The binder covered a patch of exposed strands and neighbouring loops on a Bacteroidota protein of the glyoxalase/bleomycin resistance protein/dioxygenase superfamily. All structures were predicted, and every binding outcome was computed from them rather than measured.

Target sequence: MSVFYNNNKLAYRNFVEKTKQTIMKLNAGIITEKLAATKAFYTEILGFGITFENEFYLLMHTPGHTSELSFLLPNHPSQQPLFQTAFGGQGVYLTIEVDDVDTLYEEMKKKNVEIMIGIRDEPWGDRHFAIRDPNGVGIDLVKYSGQ

Starting binder, 81 residues: MSARSNRRINELVAKYLAAIEANGGDLEAAFEDVRDEVEEIREELYEEAEEDDGADWAAGRTPEERRSLLDFLLYRLFPGL

Co-folded model of the target and the binder:
Amino acid sequence: MSVFYNNNKLAYRNFVEKTKQTIMKLNAGIITEKLAATKAFYTEILGFGITFENEFYLLMHTPGHTSELSFLLPNHPSQQPLFQTAFGGQGVYLTIEVDDVDTLYEEMKKKNVEIMIGIRDEPWGDRHFAIRDPNGVGIDLVKYSGQ
Amino acid sequence: MSARSNRRINELVAKYLAAIEANGGDLEAAFEDVRDEVEEIREELYEEAEEDDGADWAAGRTPEERRSLLDFLLYRLFPGL
């Protein structure tokens, strides 16, 4: 790649403007039989709001309306086979950026939420702790450095 | 979402589930049985999405963002054609 330093910013801007034609929005879903416990955890512990719910589907949003997360009952007859198998309980994690990780940590201790990884500073400046949702999903609650 | 819209969506979901059973688990055939009703409710939800009704789920979102989320919801609830 032969790009002049002076023109690097301009060339990058033009590239982005020409290639930003694809719009993607992500809404993660987890297939679980534990909808009631999941709802209670995300709404009462993490302050999520509910976009929609019924007997087999739970669609929630973060308190700031920046992201969605959904949960679906397994083996539901309305769903294609790809979306019927329950989550196995391991290998999925969420990272949730928060603005006041210390206050949140103390609130979770008051509510007797099990702390899986204690609150700590990382050498690069991030401060975080980790919990687990009722389904076994690990949740890393992070204040990024420079916030 | 409004309580009225939520109730109406769930009534249509119940019809869809009954259609799935009546069609031997065939989701495509079942969706054809309710297609017109799903399209009708989609249009009604889009009209609600144009308005700021003060509902929590809609807060901080443009009408386009609200419609996109409603499309996602409907595709999950009615996985047809």
């Amino acid at each position: 790649m032969s790009v002049f330093y002076n023109n690097n910013k301009l060339a990058y801007r033009n590239f982005v403007e020409k290639t930003k034609q694809t719009i993607m929005k992500l809404n993660a879903g987890i297939i679980t039989e534990k909808l009631a416990a999941t709802k209670a955890f995300y709404t009462e512990i993490l302050g999520f709001g509910i976009t929609f719910e019924n007997e087999f589907y739970l669609l929630m949003h973060t308190p700031g309306h920046t992201s969605e997360l959904s949960f679906l009952l397994p083996n539901h007859p309305s769903q294609q086979p790809l979306f019927q198998t329950a989550f196995g309980g391991q290998g999925v994690y969420l990272t949730i950026e928060v603005d006041d990780v210390d206050t949140l940590y103390e609130e979770m201790k008051k509510k007797n939420v099990e702390i899986m990884i204690g609150i700590r500073d990382e050498p690069w400046g991030d401060r975080h702790f980790a919990i687990r949702d009722p389904n076994g999903v690990g949740i890393d609650l992070v204040k990024y450095s420079g916030q | 979402m409004s309580a009225r819209s939520n109730r109406r969506i769930n009534e249509l979901v119940a019809k869809y589930l009954a259609a799935i059973e009546a069609n031997g688990g065939d989701l495509e055939a079942a969706f054809e049985d309710v297609r017109d009703e799903v399209e009708e409710i989609r249009e009604e939800l889009y009209e609600e999405a144009e308005e700021d009704d003060g509902a929590d789920w809609a807060a901080g979102r443009t009408p386009e963002e609200r419609r996109s989320l409603l499309d996602f919801l409907l595709y999950r609830l009615f996985p047809g054609l």

The binder's first and third helices lay against an aromatic patch formed by the target's Phe52, Phe56 and Tyr57. Its second helix met the target loop from Ser78 to Gln80, and the loop preceding its third helix ran past the target's His65 and Glu68. Each swap was made in the binder and judged against the best design so far.

## Design 1: positions 59 and 76

Ala59→Lys + Arg76→Val changed a loop alanine resting on the target's His65 and a third-helix arginine that touched the target's Tyr57 and Leu72 and hydrogen-bonded to its Gln79. The pair strengthened predicted binding and was carried forward. Lys59 added a backbone hydrogen bond to His65, while Val76 kept Tyr57 and a backbone bond to Gln79 but lost Leu72 and the side-chain bond. The gain may have come from the loop, though neither swap was isolated.

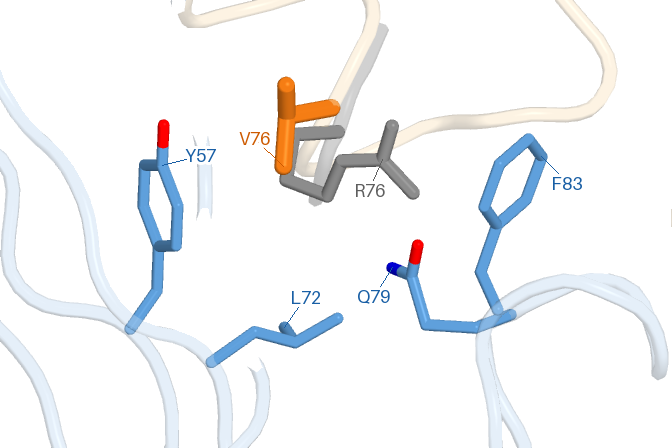
Arg76→Val beside the target's Tyr57, Leu72, Gln79 and Phe83, with the old side chain gray, the new one orange and target residues blue. These views use one predicted model apiece and draw its polar contacts as dashes; the text goes by what most predictions agree on, which may be fewer bonds.

## Design 2: positions 71 and 76

Asp71→Leu + Val76→Ser altered the third helix, where Asp71 had no steady partner and Val76 met the target's Tyr57 and Gln79. Predicted affinity was greatly reduced. Leu71 found no partner either, and Ser76 kept valine's contacts while adding a hydrogen bond to Tyr57. The contacts did not explain so large a loss.

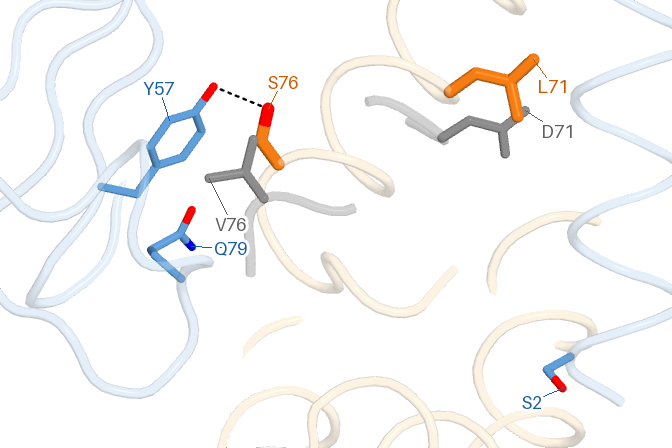
Val76→Ser and Asp71→Leu with the target's Ser2, Tyr57 and Gln79.

## Design 3: position 61

Arg61→Met replaced a loop residue that formed a salt bridge with the target's Glu68. Bearing this swap, the binder was predicted to bind about as strongly, and arginine stayed. Met61 only grazed the target's His65 and Glu68, but the binder's Trp57 gained a backbone hydrogen bond to His65, which may have offset the missing charge pair.

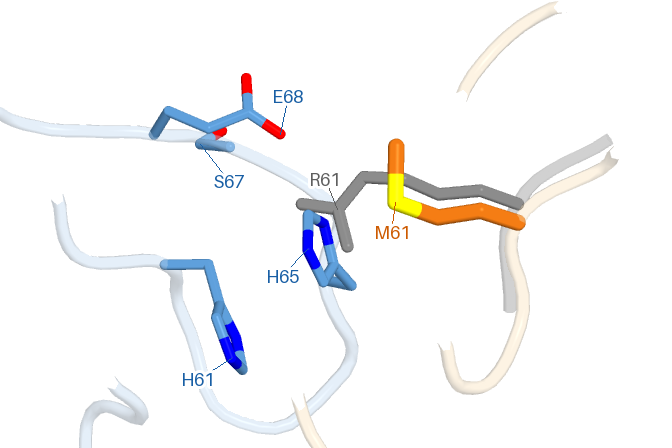
Arg61→Met near the target's His61, His65, Ser67 and Glu68.

## Design 4: position 73

Leu73→Asn changed a third-helix residue nestled against the target's Phe52, Tyr57 and Leu59. Relative to the best design so far, it was predicted to disfavor complex formation. Asn73 still reached Phe52 and Leu59 but lost Tyr57. An amide probably suited this hydrophobic spot poorly, since it would give up water without gaining a hydrogen bond.

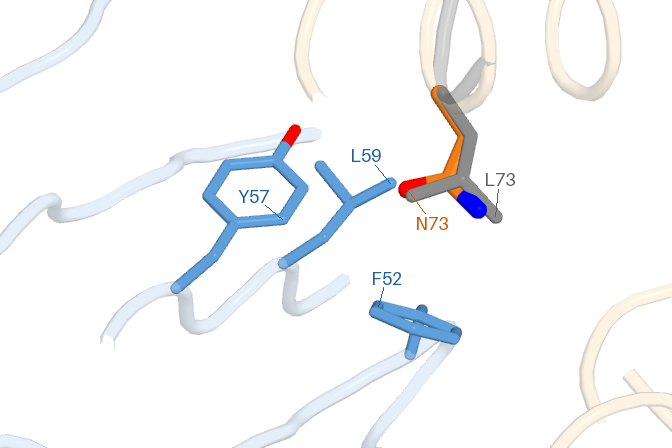
Leu73→Asn against the target's Phe52, Tyr57 and Leu59.

## Design 5: position 59

Lys59→Pro replaced the loop lysine that lay on the target's His65 and bonded to it through the backbone. Computed affinity held roughly steady, and lysine was retained. Proline, which has no backbone NH, kept the packing without the bond. The binder's Asp56 also lost its bond to His65, and its Trp57 and Leu73 slipped from the target's Thr51 and Leu59, respectively. Why these losses cost so little was unclear.

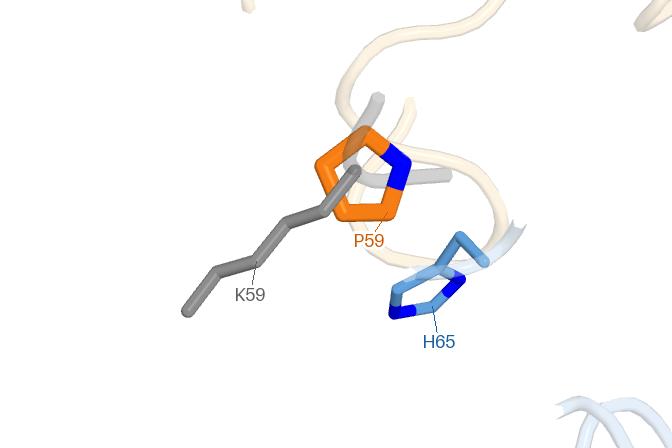
Lys59→Pro beside the target's His65.

## Design 6: positions 69 and 77

Leu69→Phe + Leu77→Phe enlarged third-helix side chains, the first touching the target's Thr51 and Glu68, the second its Phe52, Phe56 and Tyr57. The pair was predicted to be highly detrimental to binding. The model could not place the binder with confidence, so no new contacts could be read. One or both rings may have been too bulky for the space.

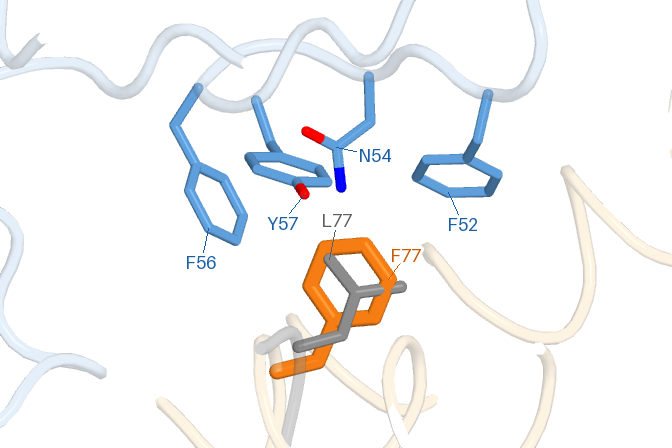
Leu77→Phe with the target's Phe52, Asn54, Phe56 and Tyr57.

## Design 7: position 69

Leu69→Val shortened the third-helix residue that touched the target's Thr51 and Glu68. It strengthened predicted binding and joined Lys59 and Val76 in the best design so far. Val69 kept only the Glu68 contact. The gain therefore did not reflect added contacts; a compact side chain perhaps let the helix settle more comfortably onto the target.

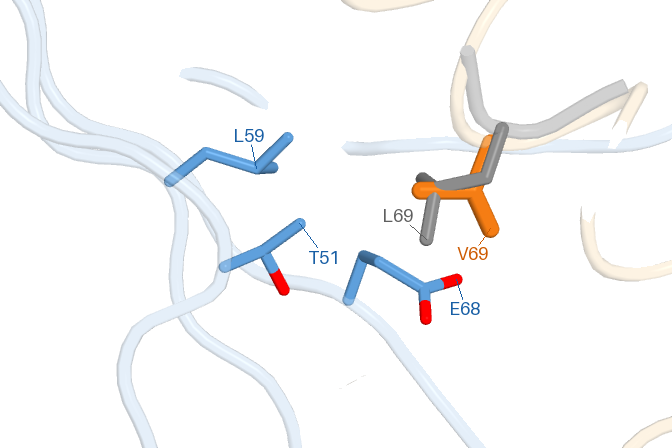
Leu69→Val near the target's Thr51, Leu59 and Glu68.

## Design 8: positions 6 and 56

Asn6→Ile + Asp56→Ser changed a first-helix residue lying on the target's Phe52 and a loop residue whose backbone bonded to the target's His65. Predicted affinity was essentially unchanged, and neither swap was kept. Both interactions survived, consistent with a backbone bond that did not require aspartate's charge.

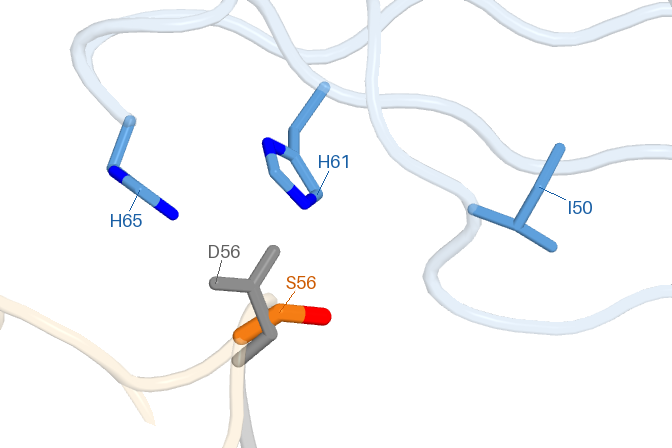
Asp56→Ser near the target's Ile50, His61 and His65.

## Design 9: position 72

Phe72→Gln replaced a third-helix ring resting on the target's Asn27 and Leu59. With glutamine, the binder was predicted to bind with similar strength, and phenylalanine stayed. Gln72 hydrogen-bonded to Asn27, while the binder's Pro79 drew away from the target's Ser78 and Gln79. The polar bond may have compensated for lost packing.

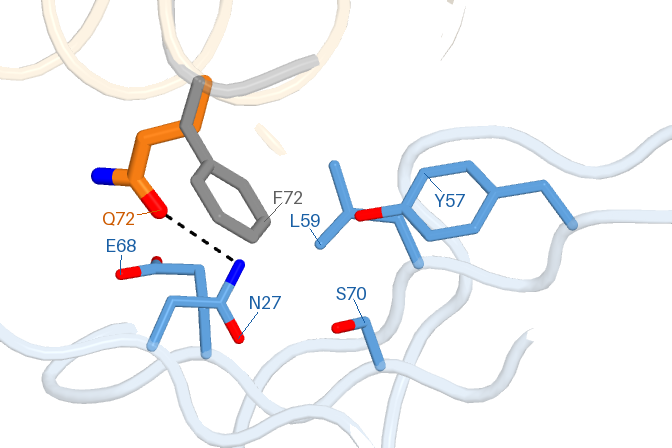
Phe72→Gln among the target's Asn27, Tyr57, Leu59, Glu68 and Ser70.

## Design 10: position 76

Val76→Arg restored the original residue where valine touched the target's Tyr57 and made a backbone bond to its Gln79. It was predicted to favor complex formation and was carried forward with Lys59 and Val69. Arg76 regained the target's Leu72 and the side-chain bond to Gln79, probably because it combined a long aliphatic stem with a hydrogen-bonding tip.

Elsewhere, the binder's Phe72 shifted from the target's Leu59 toward its Lys25 and Leu26, and the binder's Ser68 met Lys25, while some packing on the target's Ser78 was lost. The result suggested that Lys59 had supplied the gain in design 1, although the background now differed.

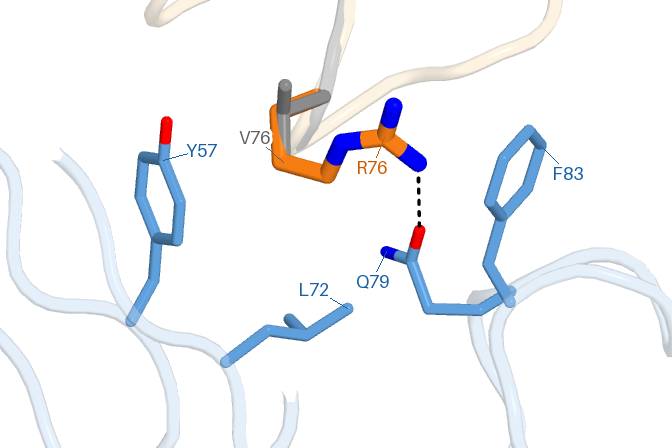
Val76→Arg with the target's Tyr57, Leu72, Gln79 and Phe83.

## Design 11: position 79

Pro79→Ser changed a residue in the binder's tail that only brushed the target's Ser78 and Gln79. Predicted affinity went down. Ser79 bonded to the backbone of Ser78, but the binder's Met1 lost its backbone pairing with the target's Thr51, and its Phe72 left the target's Leu26 and Glu68. Proline's rigidity may have helped hold the wider arrangement.

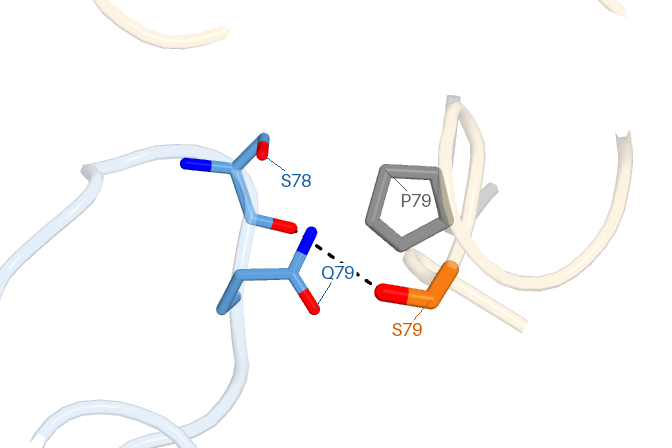
Pro79→Ser beside the target's Ser78 and Gln79.

## Design 12: positions 59 and 72

Lys59→Ala + Phe72→Ala trimmed the lysine lying on the target's His65 and the ring spanning its Lys25, Leu26, Asn27 and Glu68. The pair was predicted to be detrimental to binding. The alanines scarcely reached His65 and Asn27, respectively. New contacts with the target's Ser78 and Phe83 apparently did not make up for the lost surface, though neither swap could be singled out.

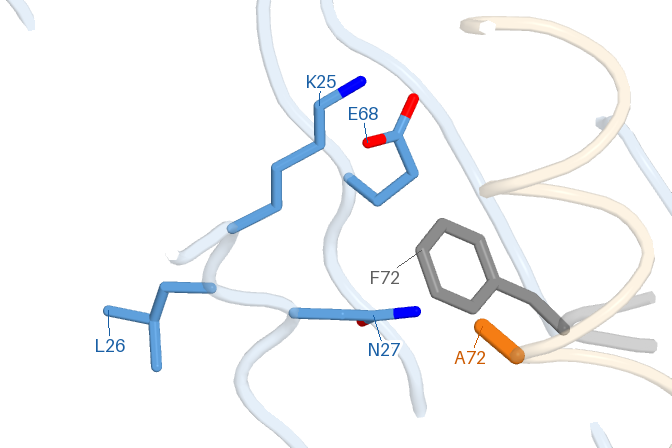
Phe72→Ala with the target's Lys25, Leu26, Asn27 and Glu68.

## Design 13: position 61

Arg61→Asn shortened the loop arginine, which by now packed on the target's His65, bonded to that residue's backbone and paired with the target's Glu68. The swap weakened predicted binding. Asn61 kept only the bond to His65; the backbone pairing of the binder's Met1 and the Glu68 contact of its Phe72 also vanished. Since methionine had been tolerated in an earlier background, length may have mattered as well as charge.

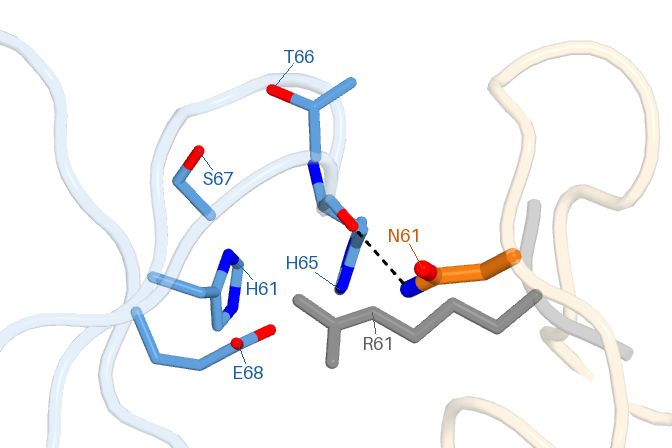
Arg61→Asn near the target's His61, His65, Thr66, Ser67 and Glu68.

## Design 14: positions 56 and 69

Asp56→Ala + Val69→Leu changed the loop residue bonded to the target's His65 and the helix residue touching its Glu68. Predicted affinity was sharply reduced. Ala56 lost the bond, and although Leu69 still met Glu68, the binder's Phe72 lost the target's Leu26 and Glu68. Leucine had already fared worse than valine in design 7, so it probably contributed, but alanine's share remained unknown.

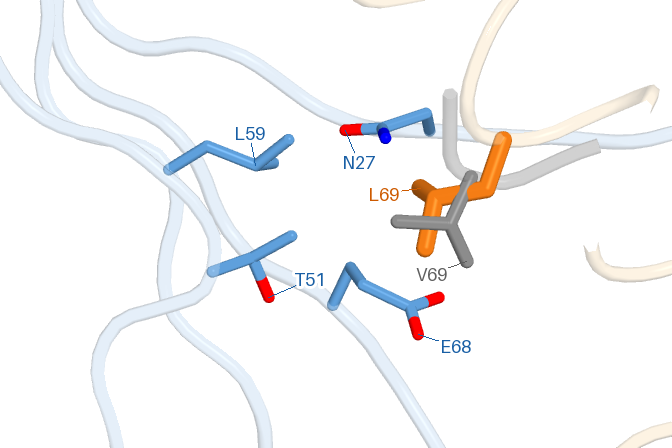
Val69→Leu among the target's Asn27, Thr51, Leu59 and Glu68.

## Design 15: position 64

Glu64→Tyr replaced a third-helix residue in glancing contact with the target's Lys25. Bearing tyrosine, the binder was predicted to bind about as well, and the swap was not kept. Tyr64 packed on Lys25 as the binder's Ser68 let go of it, seemingly an even trade, and the binder's Arg76 picked up the target's Phe83.

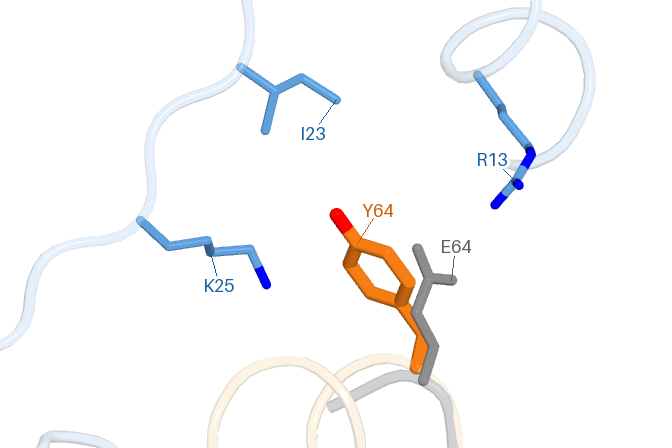
Glu64→Tyr near the target's Arg13, Ile23 and Lys25.

## Design 16: position 59

Lys59→Arg exchanged positive side chains at the loop position resting on the target's His65. It was predicted to leave complex formation largely unaffected, so lysine stayed. Arg59 made only slight contact with His65, while the binder's Arg76 reached the target's Phe83. Together with the proline result, this suggested a tolerant position.

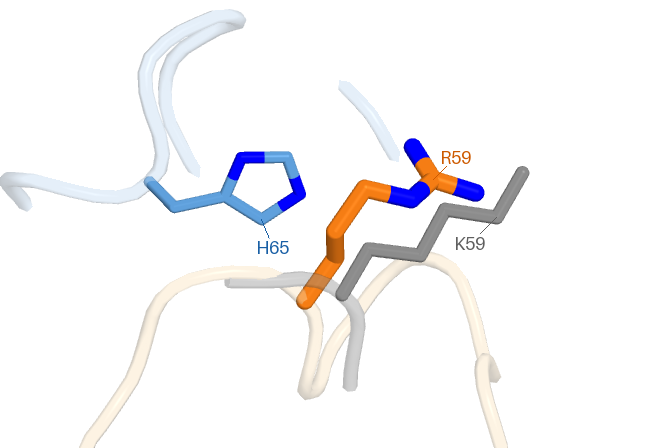
Lys59→Arg beside the target's His65.

## Design 17: position 57

Trp57→Ala removed the loop ring lying on the target's Thr51. Computed affinity went down. Ala57 had no lasting partner, the binder's Met1 moved from Thr51 to the target's Phe52, and its Asp56 lost the bond to the target's His65. A new salt bridge from the binder's Glu64 to the target's Lys25 did not compensate. The ring probably braced both the loop and the N-terminus.

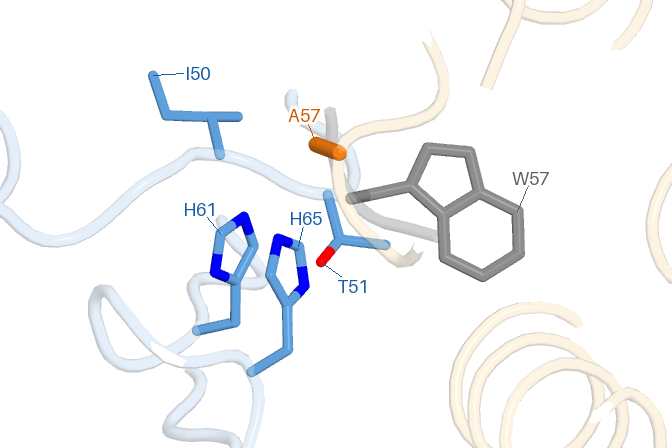
Trp57→Ala with the target's Ile50, Thr51, His61 and His65.

## Design 18: positions 61 and 79

Arg61→Gln + Pro79→Gly changed the arginine engaging the target's His65 and Glu68 and the proline skimming its Ser78 and Gln79. The pair was predicted to be detrimental to binding. Gln61 kept the His65 contacts but exchanged the salt bridge for a hydrogen bond, Gly79 had no steady partner, and the binder's Met1 again lost its backbone pairing. Either the lost charge or the added flexibility could have been responsible.

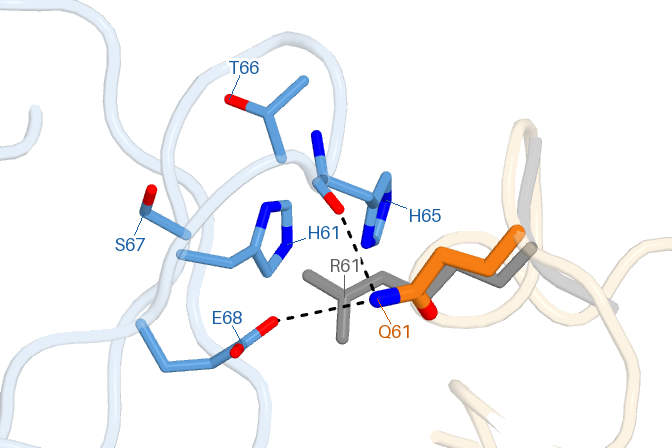
Arg61→Gln near the target's His61, His65, Thr66, Ser67 and Glu68.

## Design 19: positions 61 and 72

Arg61→Met + Phe72→Asn replaced the arginine held by the target's His65 and Glu68 and the ring covering its Lys25, Leu26, Asn27 and Glu68. The swaps weakened predicted binding. Met61 hardly touched its neighbours, and Asn72 retained only Asn27. Both positions had accepted substitutes earlier, but the original residues had since acquired more contacts and perhaps become harder to replace.

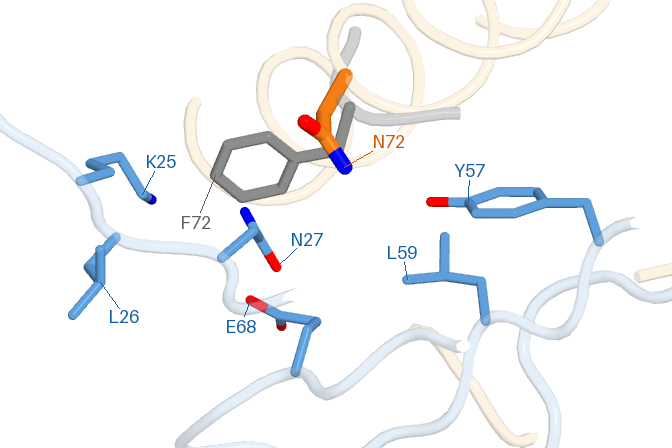
Phe72→Asn among the target's Lys25, Leu26, Asn27, Tyr57, Leu59 and Glu68.

## What the target wants from a binder

The best overall was design 10, which differed from the start only by Ala59→Lys + Leu69→Val. Its interface was modelled with confidence, and it was predicted to bind far better than the starting binder.

Final binder: MSARSNRRINELVAKYLAAIEANGGDLEAAFEDVRDEVEEIREELYEEAEEDDGADWAKGRTPEERRSVLDFLLYRLFPGL

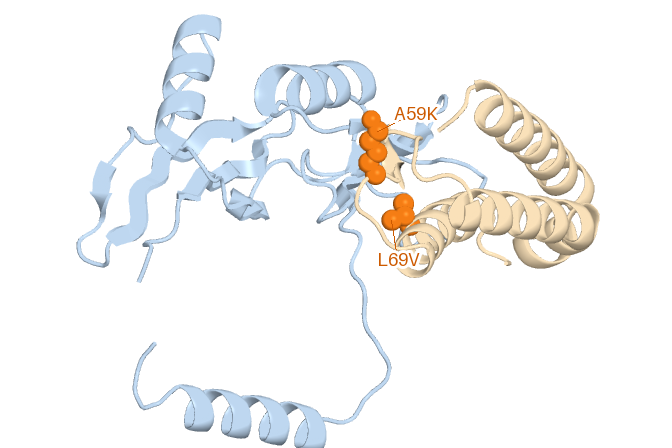
The whole final complex, with the target pale blue, the binder pale orange and the side chains that differ from the start as orange spheres.

The predictions favored hydrophobic cover for the target's aromatic patch, supplied by the binder's Leu73 and Leu77, with support from its untested Ile9 and Val13. They favored a compact valine at binder position 69, and a long arginine at 76 reaching the target's Tyr57, Leu72 and Gln79.

Around this core, the predictions favored keeping the binder's Trp57 on the target's Thr51, its Arg61 across the target's His65 and Glu68, and a rigid proline at 79. Phenylalanine suited binder position 72, although glutamine was tolerated earlier. Binder position 59 accepted lysine, arginine or proline, and positions 6 and 64 also allowed some change.

The swaps to avoid, by these predictions, were asparagine at binder positions 61 or 73, alanine at 57 and serine at 79. The largest losses came from paired swaps: phenylalanines at 69 and 77, leucine at 71 with serine at 76, and alanine at 56 with leucine at 69. Throughout, a new hydrogen bond was no assurance of better predicted binding, and the fit of the whole interface seemed to matter more.